Student: A phenylalanine stands out on a loop of this site, between a tyrosine and an aspartate. The target is a bacterial DUF5085 domain-containing protein: MQLDMLVMPNIAKMEFSMDPNYWEEEMLRIKSFFVSKDIYTTGPIIFTKEIIGLDEASFTTYIALNDEIEDIPELNIEFLSSLEVLPTISHKCFDDDDFEQVYLEIQRYAQENNVVLMDKPYYHVVVDYFDGQIYEIHAEVDVDGVDIDE

The starting design is an 88-residue minibinder: MLKILKYEAESYIKELDGVEGLYIKAILSAEDEEGDLRIAQYDVFEKGDELIVISSYGKVEKIPISEFDEEELLEKIFEDALEYLENN

The predicted pose of the binder on its target:
């Protein structure tokens, strides 16, 4: 558990709803789409997830690219010059079944250290690993009313 | 100094822009002197006459498919990944 940040330039931001069980295959399909245009990812995929129904979640996904792109509205892709989320409290897990527990641990750490968290979904940095994935989960810290030059 | 934990690669046939082609995912994991896990991942996509080799840190290399040897490529990826992790 630590103070951290997420800062990445040249972001394809995508919003969509789908069955979470197919999310990983969708990400490979999207990477393949960019490769077909000679555009390549430069970092891990980052997402937020909100459960909206049975077998359906709303995803916001951030993919860092090696080049700028035009928005692609028909695919719900928006280009951002950067993703900047700082400061954060971050923690890792090895299974998406552990997400809820990690959220609680981050919240407990924030309470114990008198840190206020933003009321918004947490960012999930996805790192592929042998038989699964590692998730680095970031909760954005609310610095409103706090003098940051302290 | 890194302690190498595991190097693993998997090959699949995947569709790229409506055309089936080779896809390779290679992962090197290591432990640094502080005991922290360090990971470098590579994605390899077949596109036309080339293989596009993409690292998790933004390095891109293109290899003619006519020169492709999977064992040689995976060895090269291992060396490149290890060098990256040792210097970053």
């Amino acid at each position: 558990m630590q103070l951290d940040m997420l800062v990445m330039p040249n972001i394809a931001k995508m919003e969509f709803s789908m069955d979470p069980n197919y999310w990983e295959e969708e990400m490979l399909r999207i990477k393949s789409f960019f490769v077909s245009k000679d555009i390549y990812t430069t970092g891990p995929i980052i997402f937020t997830k909100e459960i909206i129904g049975l077998d359906e979640a709303s995803f916001t996904t951030y993919i860092a690219l090696n080049d700028e792109i035009e928005d692609i509205p028909e695919l719900n892709i928006e280009f951002l010059s950067s993703l900047e989320v700082l400061p954060t409290i971050s923690h890792k897990c090895f299974d998406d079944d552990d997400f809820e527990q990690v959220y609680l641990e981050i919240q407990r750490y924030a309470q114990e250290n008198n840190v206020v968290l933003m009321d918004k979904p947490y960012y999930h940095v996805v790192v592929d690993y042998f038989d699964g994935q590692i998730y680095e989960i970031h909760a954005e810290v609310d610095v409103d009313g706090v003098d940051i030059d302290e | 100094m890194l302690k190498i934990l595991k190097y693993e690669a998997e090959s699949y046939i995947k569709e790229l822009d409506g055309v089936e082609g080779l896809y390779i995912k290679a992962i090197l994991s290591a432990e640094d002197e502080e005991g922290d896990l360090r990971i470098a991942q590579y994605d390899v996509f077949e596109k036309g006459d080339e293989l596009i080799v993409i690292s998790s840190y933004g390095k891109v290399e293109k290899i003619p498919i006519s020169e492709f040897d999977e064992e040689e490529l995976l060895e090269k990826i291992f060396e490149d990944a290890l060098e990256y992790l040792e210097n970053n």

Tutor: Every structure and binding outcome here is computed, not measured. Mutations are always in the binder, and names like Phe130 denote target residues unless marked otherwise.

Student: The first candidate changes leucine 37 to isoleucine and isoleucine 39 to arginine. Both originals touch Tyr129, and 39 also meets Val127. Is it a weaker or stronger partner?

Tutor: Much weaker, the prediction says. Arginine hydrogen-bonds to the backbone of Val127 and Asp128, but position 37 loses steady contact. This patch may prefer hydrophobic cover.

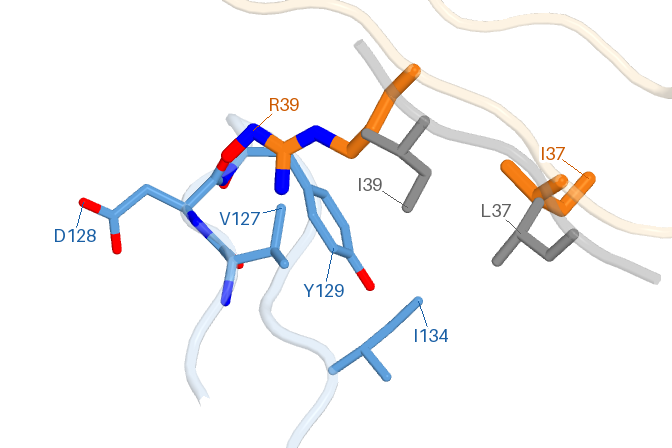
Leucine 37 to isoleucine and isoleucine 39 to arginine near Val127, Asp128 and Tyr129, with old side chains gray, new ones orange and target residues blue. Each close-up shows one of several predicted models, with close polar atoms joined by dashes; some don't hold up in repeat predictions, and the text doesn't count them.

Student: Isoleucine 27 rests against Asp128 and Tyr129, and tyrosine 57 grazes Thr42. Do isoleucine 27 to serine and tyrosine 57 to histidine impair binding?

Tutor: Yes, predicted binding suffers. Histidine still grazes Thr42, but serine only brushes Phe130, probably too small to replace isoleucine's packing.

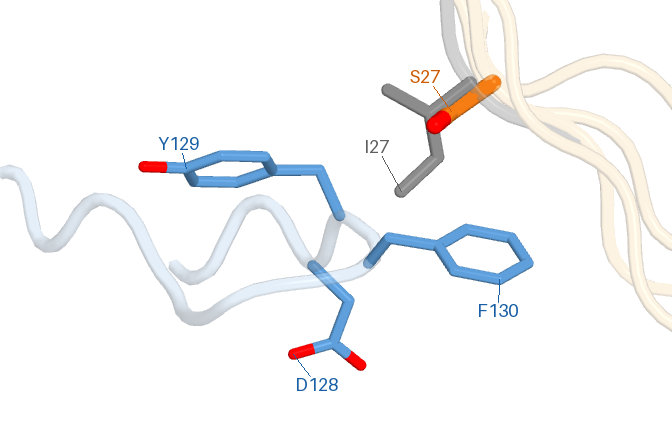
Isoleucine 27 to serine beside Asp128, Tyr129 and Phe130.

Student: Are serine 56 to threonine and glycine 58 to serine likely to make it stickier? Both originals skim the Thr42 loop.

Tutor: No, likely unchanged. Threonine stays peripheral, and the new serine's contact with Thr42 brings no evident gain. The start remains the working design.

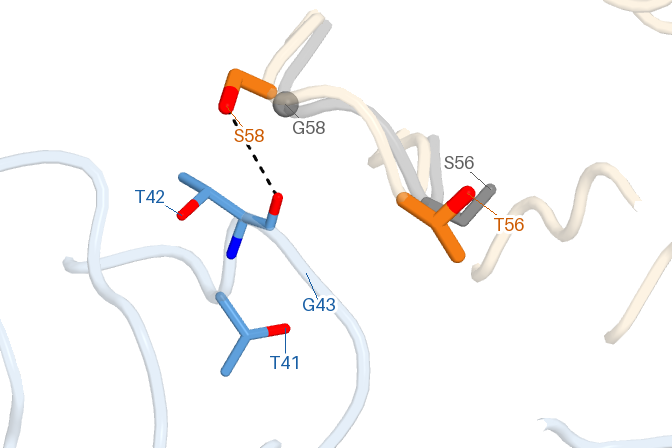
Serine 56 to threonine and glycine 58 to serine near Thr41, Thr42 and Gly43.

Student: Lysine 6 lies against Phe130, and serine 56 brushes Thr42 and Gly43. How would lysine 6 to arginine with serine 56 to asparagine fare?

Tutor: Likely better, so this becomes the working design. Arginine keeps Phe130 and adds a salt bridge to Asp131, a plausible source of the gain. Asparagine stays marginal, while the binder's Gly58 gains a backbone hydrogen bond with Thr42 and its Lys62 bonds to Tyr40.

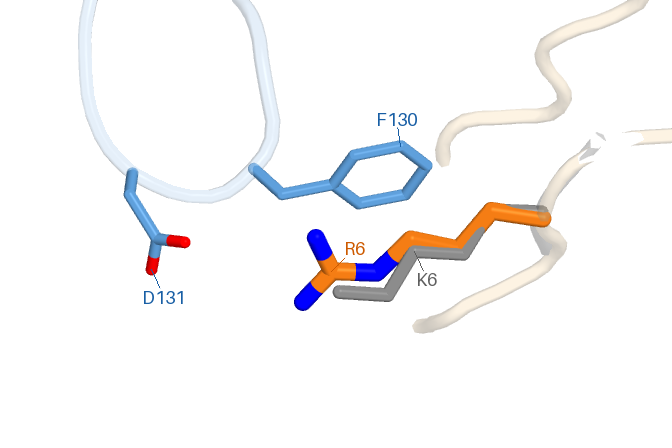
Lysine 6 to arginine beside Phe130 and Asp131.

Student: Lysine 14 touches Leu28, and phenylalanine 45 covers Leu28, Ser32 and Val35 on the helix. True or false: lysine 14 to valine with phenylalanine 45 to glutamine binds about as well as the working design?

Tutor: False; it is predicted to bind worse. Glutamine hydrogen-bonds to Ser32, but both positions let go of Leu28. A polar bond seems a poor trade for that hydrophobic contact.

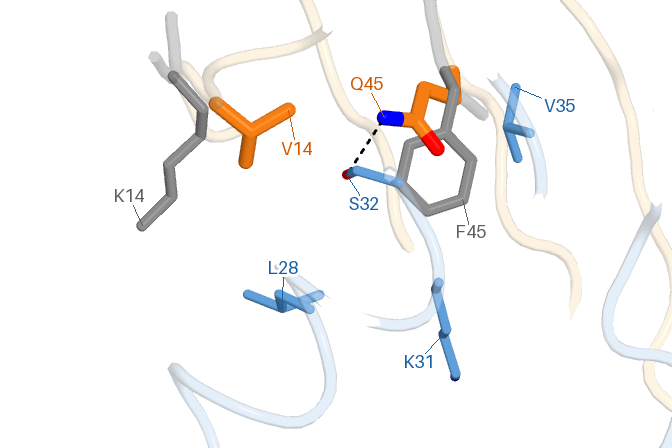
Phenylalanine 45 to glutamine and lysine 14 to valine near Leu28, Ser32 and Val35.

Student: Tyrosine 23 meets Leu28, and isoleucine 52 meets Val35 and Tyr40. Weaker or stronger with tyrosine 23 to glutamate and isoleucine 52 to leucine?

Tutor: Far weaker, it appears, with no reliable modelled placement. A charge beside Leu28 could be costly, but there are no contacts to tell us.

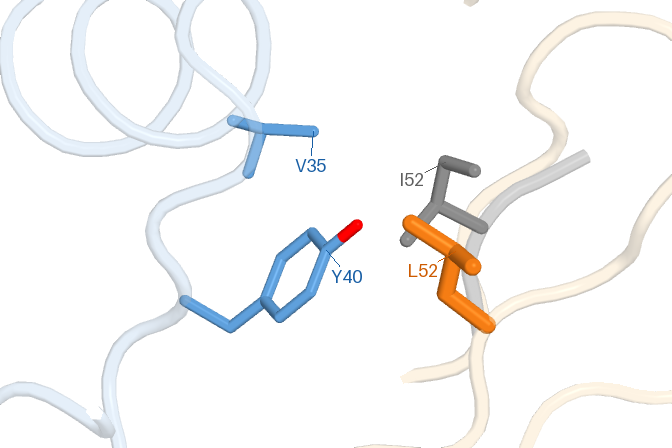
Isoleucine 52 to leucine near Val35 and Tyr40.

Student: Do arginine 6 to aspartate and leucine 16 to valine hurt? Arginine engages Phe130 and Asp131, and leucine touches Ser32.

Tutor: Yes, computed binding falls. The Phe130 and Ser32 contacts survive, but the salt bridge goes, suggesting that the acidic loop prefers a positive partner.

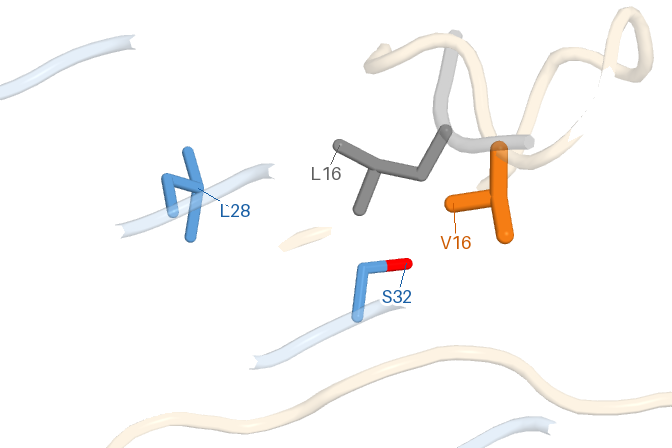
Leucine 16 to valine near Leu28 and Ser32.

Student: Serine 29 sits against Tyr129 and Phe130, and phenylalanine 45 against the helix. Stickier with serine 29 to phenylalanine and phenylalanine 45 to tyrosine?

Tutor: No, likely far less sticky, and the docking is uncertain. Crowding at 29 or a poorly accommodated hydroxyl at 45 are only guesses.

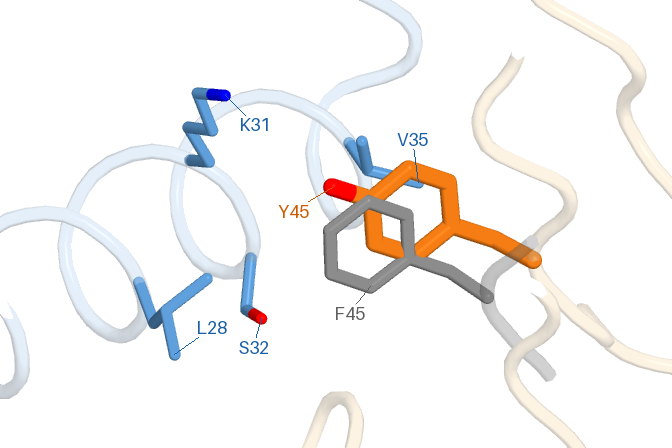
Phenylalanine 45 to tyrosine near Leu28, Lys31, Ser32 and Val35.

Student: Isoleucine 27 now spans Asp128, Tyr129 and Phe130, and arginine 6 pairs with Asp131. How would arginine 6 to lysine with isoleucine 27 to tyrosine do?

Tutor: Likely worse. Tyrosine hydrogen-bonds to the Phe130 backbone but leaves Asp128, and lysine misses the salt bridge. Either loss could matter.

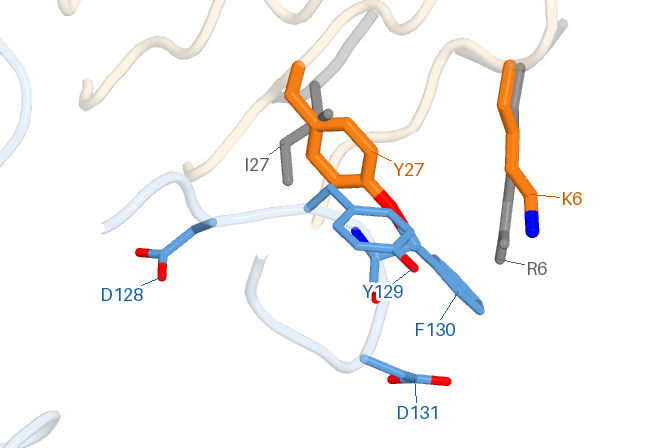
Isoleucine 27 to tyrosine and arginine 6 to lysine along Asp128 to Asp131.

Student: Take isoleucine 27 to valine, at that same stretch, and isoleucine 52 to aspartate, beside Val35 and Tyr40. About equal to the working design, true or false?

Tutor: False; predicted binding is far worse. Valine keeps only Phe130. Aspartate hydrogen-bonds to Tyr40 but sits near Asp38, where like charges probably repel.

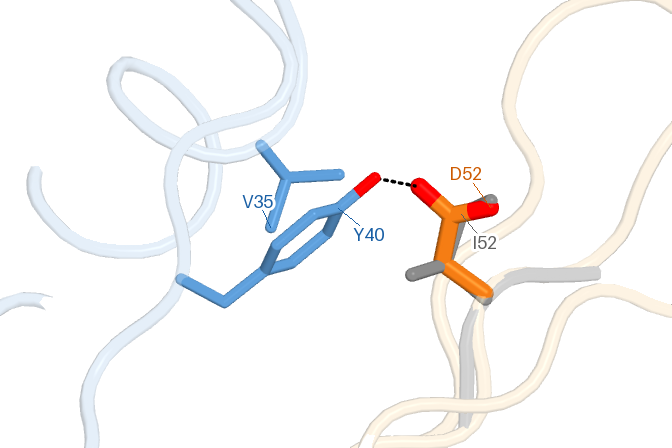
Isoleucine 52 to aspartate near Val35 and Tyr40.

Student: Lysine 14 contacts Leu28, and leucine 16 contacts Ser32. Weaker or stronger with lysine 14 to isoleucine and leucine 16 to isoleucine?

Tutor: Stronger, by prediction, and both carry forward. Position 14 only grazes the helix, while 16 moves onto Val35 and Ser36. Isoleucine suits strands and may fit this helix face better, though neither mutation is isolated.

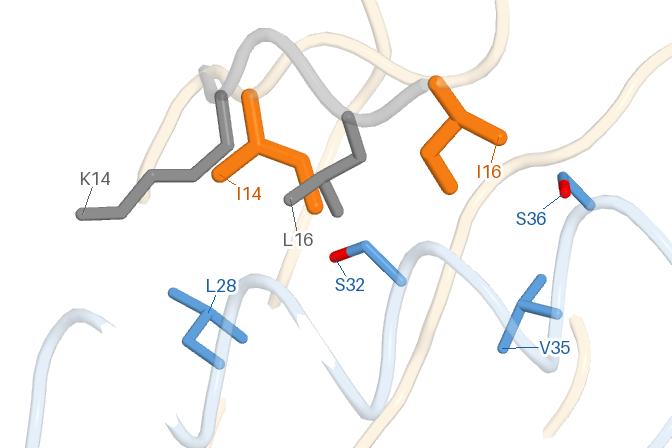
Leucine 16 to isoleucine and lysine 14 to isoleucine near Leu28, Ser32, Val35 and Ser36, with the old binder laid onto the new pose.

Student: Glutamate 8 leans on Phe130, and phenylalanine 45 on Leu28 and Val35. Do glutamate 8 to leucine and phenylalanine 45 to leucine impair binding?

Tutor: Yes, severely in the prediction, which finds no trustworthy arrangement. Leucine may be too small to replace the ring, but position 8 could equally be responsible.

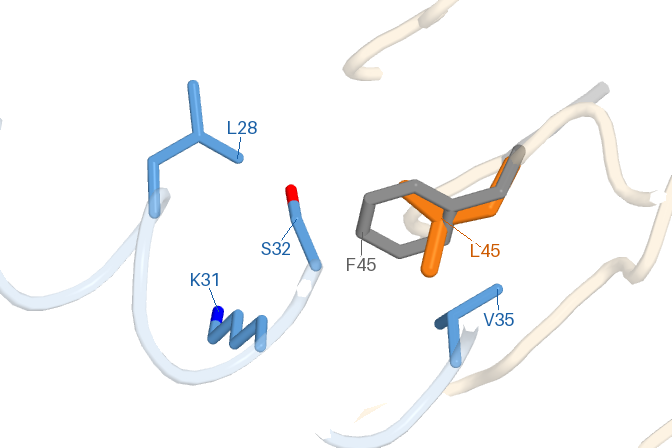
Phenylalanine 45 to leucine near Leu28, Lys31 and Val35, with the variant laid onto the earlier design's pose.

Student: Are tyrosine 23 to leucine and isoleucine 27 to valine likely to add stickiness? The originals touch Leu28 and the Asp128 to Phe130 stretch, respectively.

Tutor: No, likely less sticky. Leucine keeps Leu28, though the binder's Phe45 loses it. Valine again gives up Asp128 and Tyr129, so it seems too short.

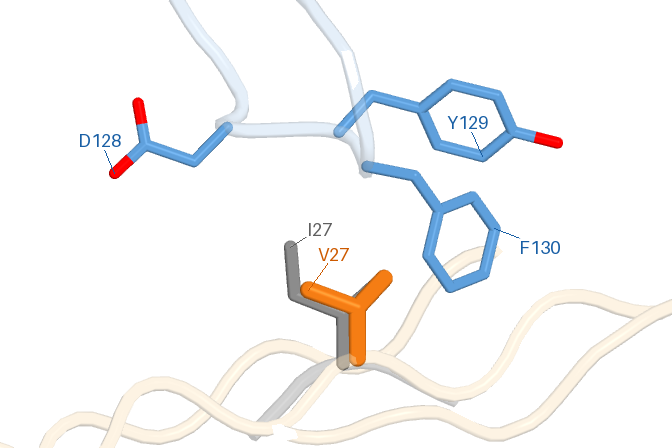
Isoleucine 27 to valine beside Asp128, Tyr129 and Phe130.

Student: Serine 29 now hydrogen-bonds to Tyr129 and touches Phe130, and glutamine 41 hydrogen-bonds to Asp128. How would serine 29 to alanine with glutamine 41 to asparagine fare?

Tutor: Likely better, giving a new working design. Alanine touches both aromatic residues without the hydroxyl, and asparagine bonds to the Asp128 backbone. Compact side chains may seat this stretch more snugly.

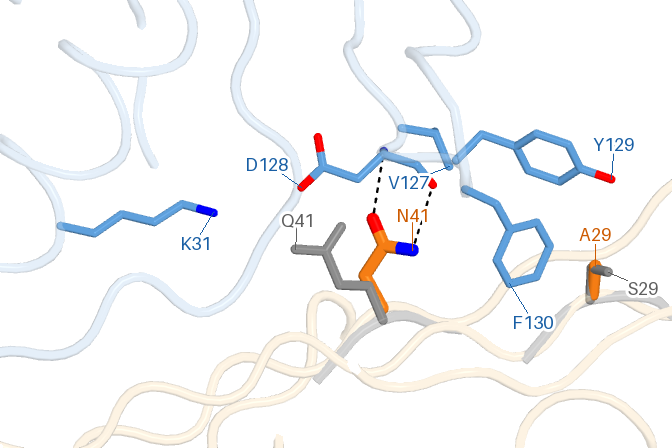
Serine 29 to alanine and glutamine 41 to asparagine near Asp128, Tyr129 and Phe130.

Student: Alanine 29 meets Tyr129 and Phe130, and leucine 37 meets Tyr129. True or false: alanine 29 to isoleucine with leucine 37 to valine leaves binding about equal?

Tutor: False; it is expected to bind worse. Isoleucine loses Phe130, valine leaves Tyr129 and merely brushes Lys92, and the binder's Lys25 loses its salt bridge to Asp128. Position 29 may need smallness, and 37 reach.

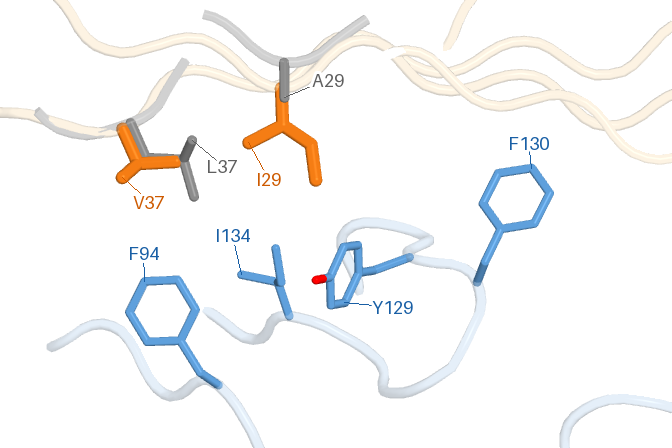
Leucine 37 to valine and alanine 29 to isoleucine near Tyr129 and Phe130.

Student: Isoleucine 27 spans Asp128 to Phe130, and asparagine 56 skims Thr42 to Pro44. Weaker or stronger with isoleucine 27 to tyrosine and asparagine 56 to serine?

Tutor: Weaker, the prediction suggests. Serine skims the same loop. Tyrosine again trades Asp128 for a bond to the Phe130 backbone, and the binder's Ala29 loses Phe130, perhaps displaced by the ring.

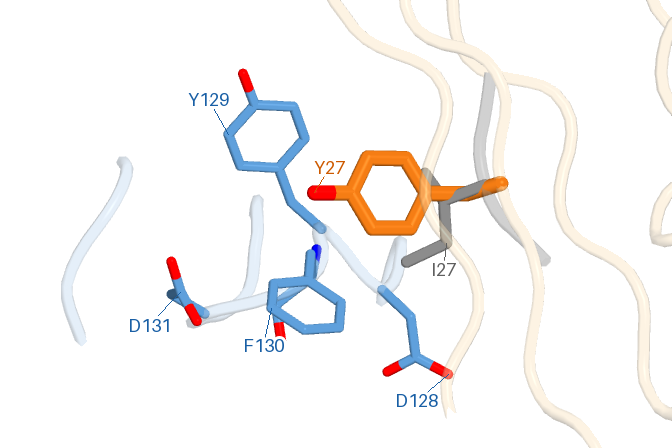
Isoleucine 27 to tyrosine along Asp128 to Asp131.

Student: Which design is best overall?

Tutor: The one keeping the binder's Arg6, Ile14, Ile16, Ala29, Asn41 and Asn56. It is predicted to bind far better than the start, with a confidently modelled interface: MLKILRYEAESYIIEIDGVEGLYIKAILAAEDEEGDLRIANYDVFEKGDELIVISNYGKVEKIPISEFDEEELLEKIFEDALEYLENN

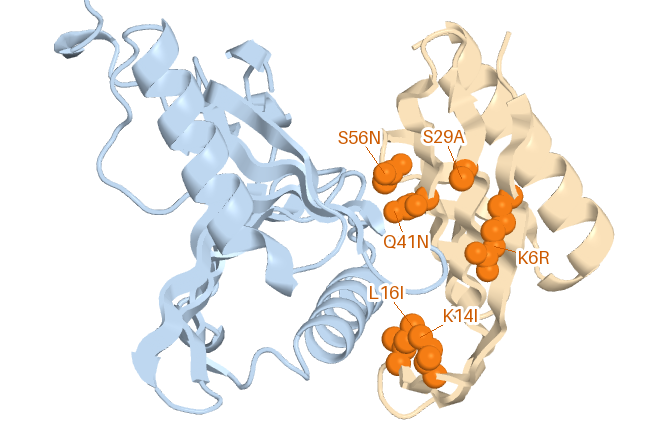
The final complex, with the target pale blue, the binder pale orange and side chains that differ from the start as orange spheres.

Student: So what does this target want?

Tutor: Around Tyr129 and Phe130, the predictions favor isoleucine at binder positions 27 and 39, leucine at 37 and a small residue at 29. Nearby they favor arginine at 6 for Asp131, with lysine at 25 and asparagine at 41 for Asp128. On the helix they favor phenylalanine at 45, tyrosine at 23 and isoleucine at 14 and 16, while isoleucine at 52 covers Tyr40.

They disfavor shrinking 27 or making it aromatic, adding bulk at 29, replacing the phenylalanine at 45, and placing acids near Asp38 or Asp131. Because mutations come in pairs, each individual preference remains an inference.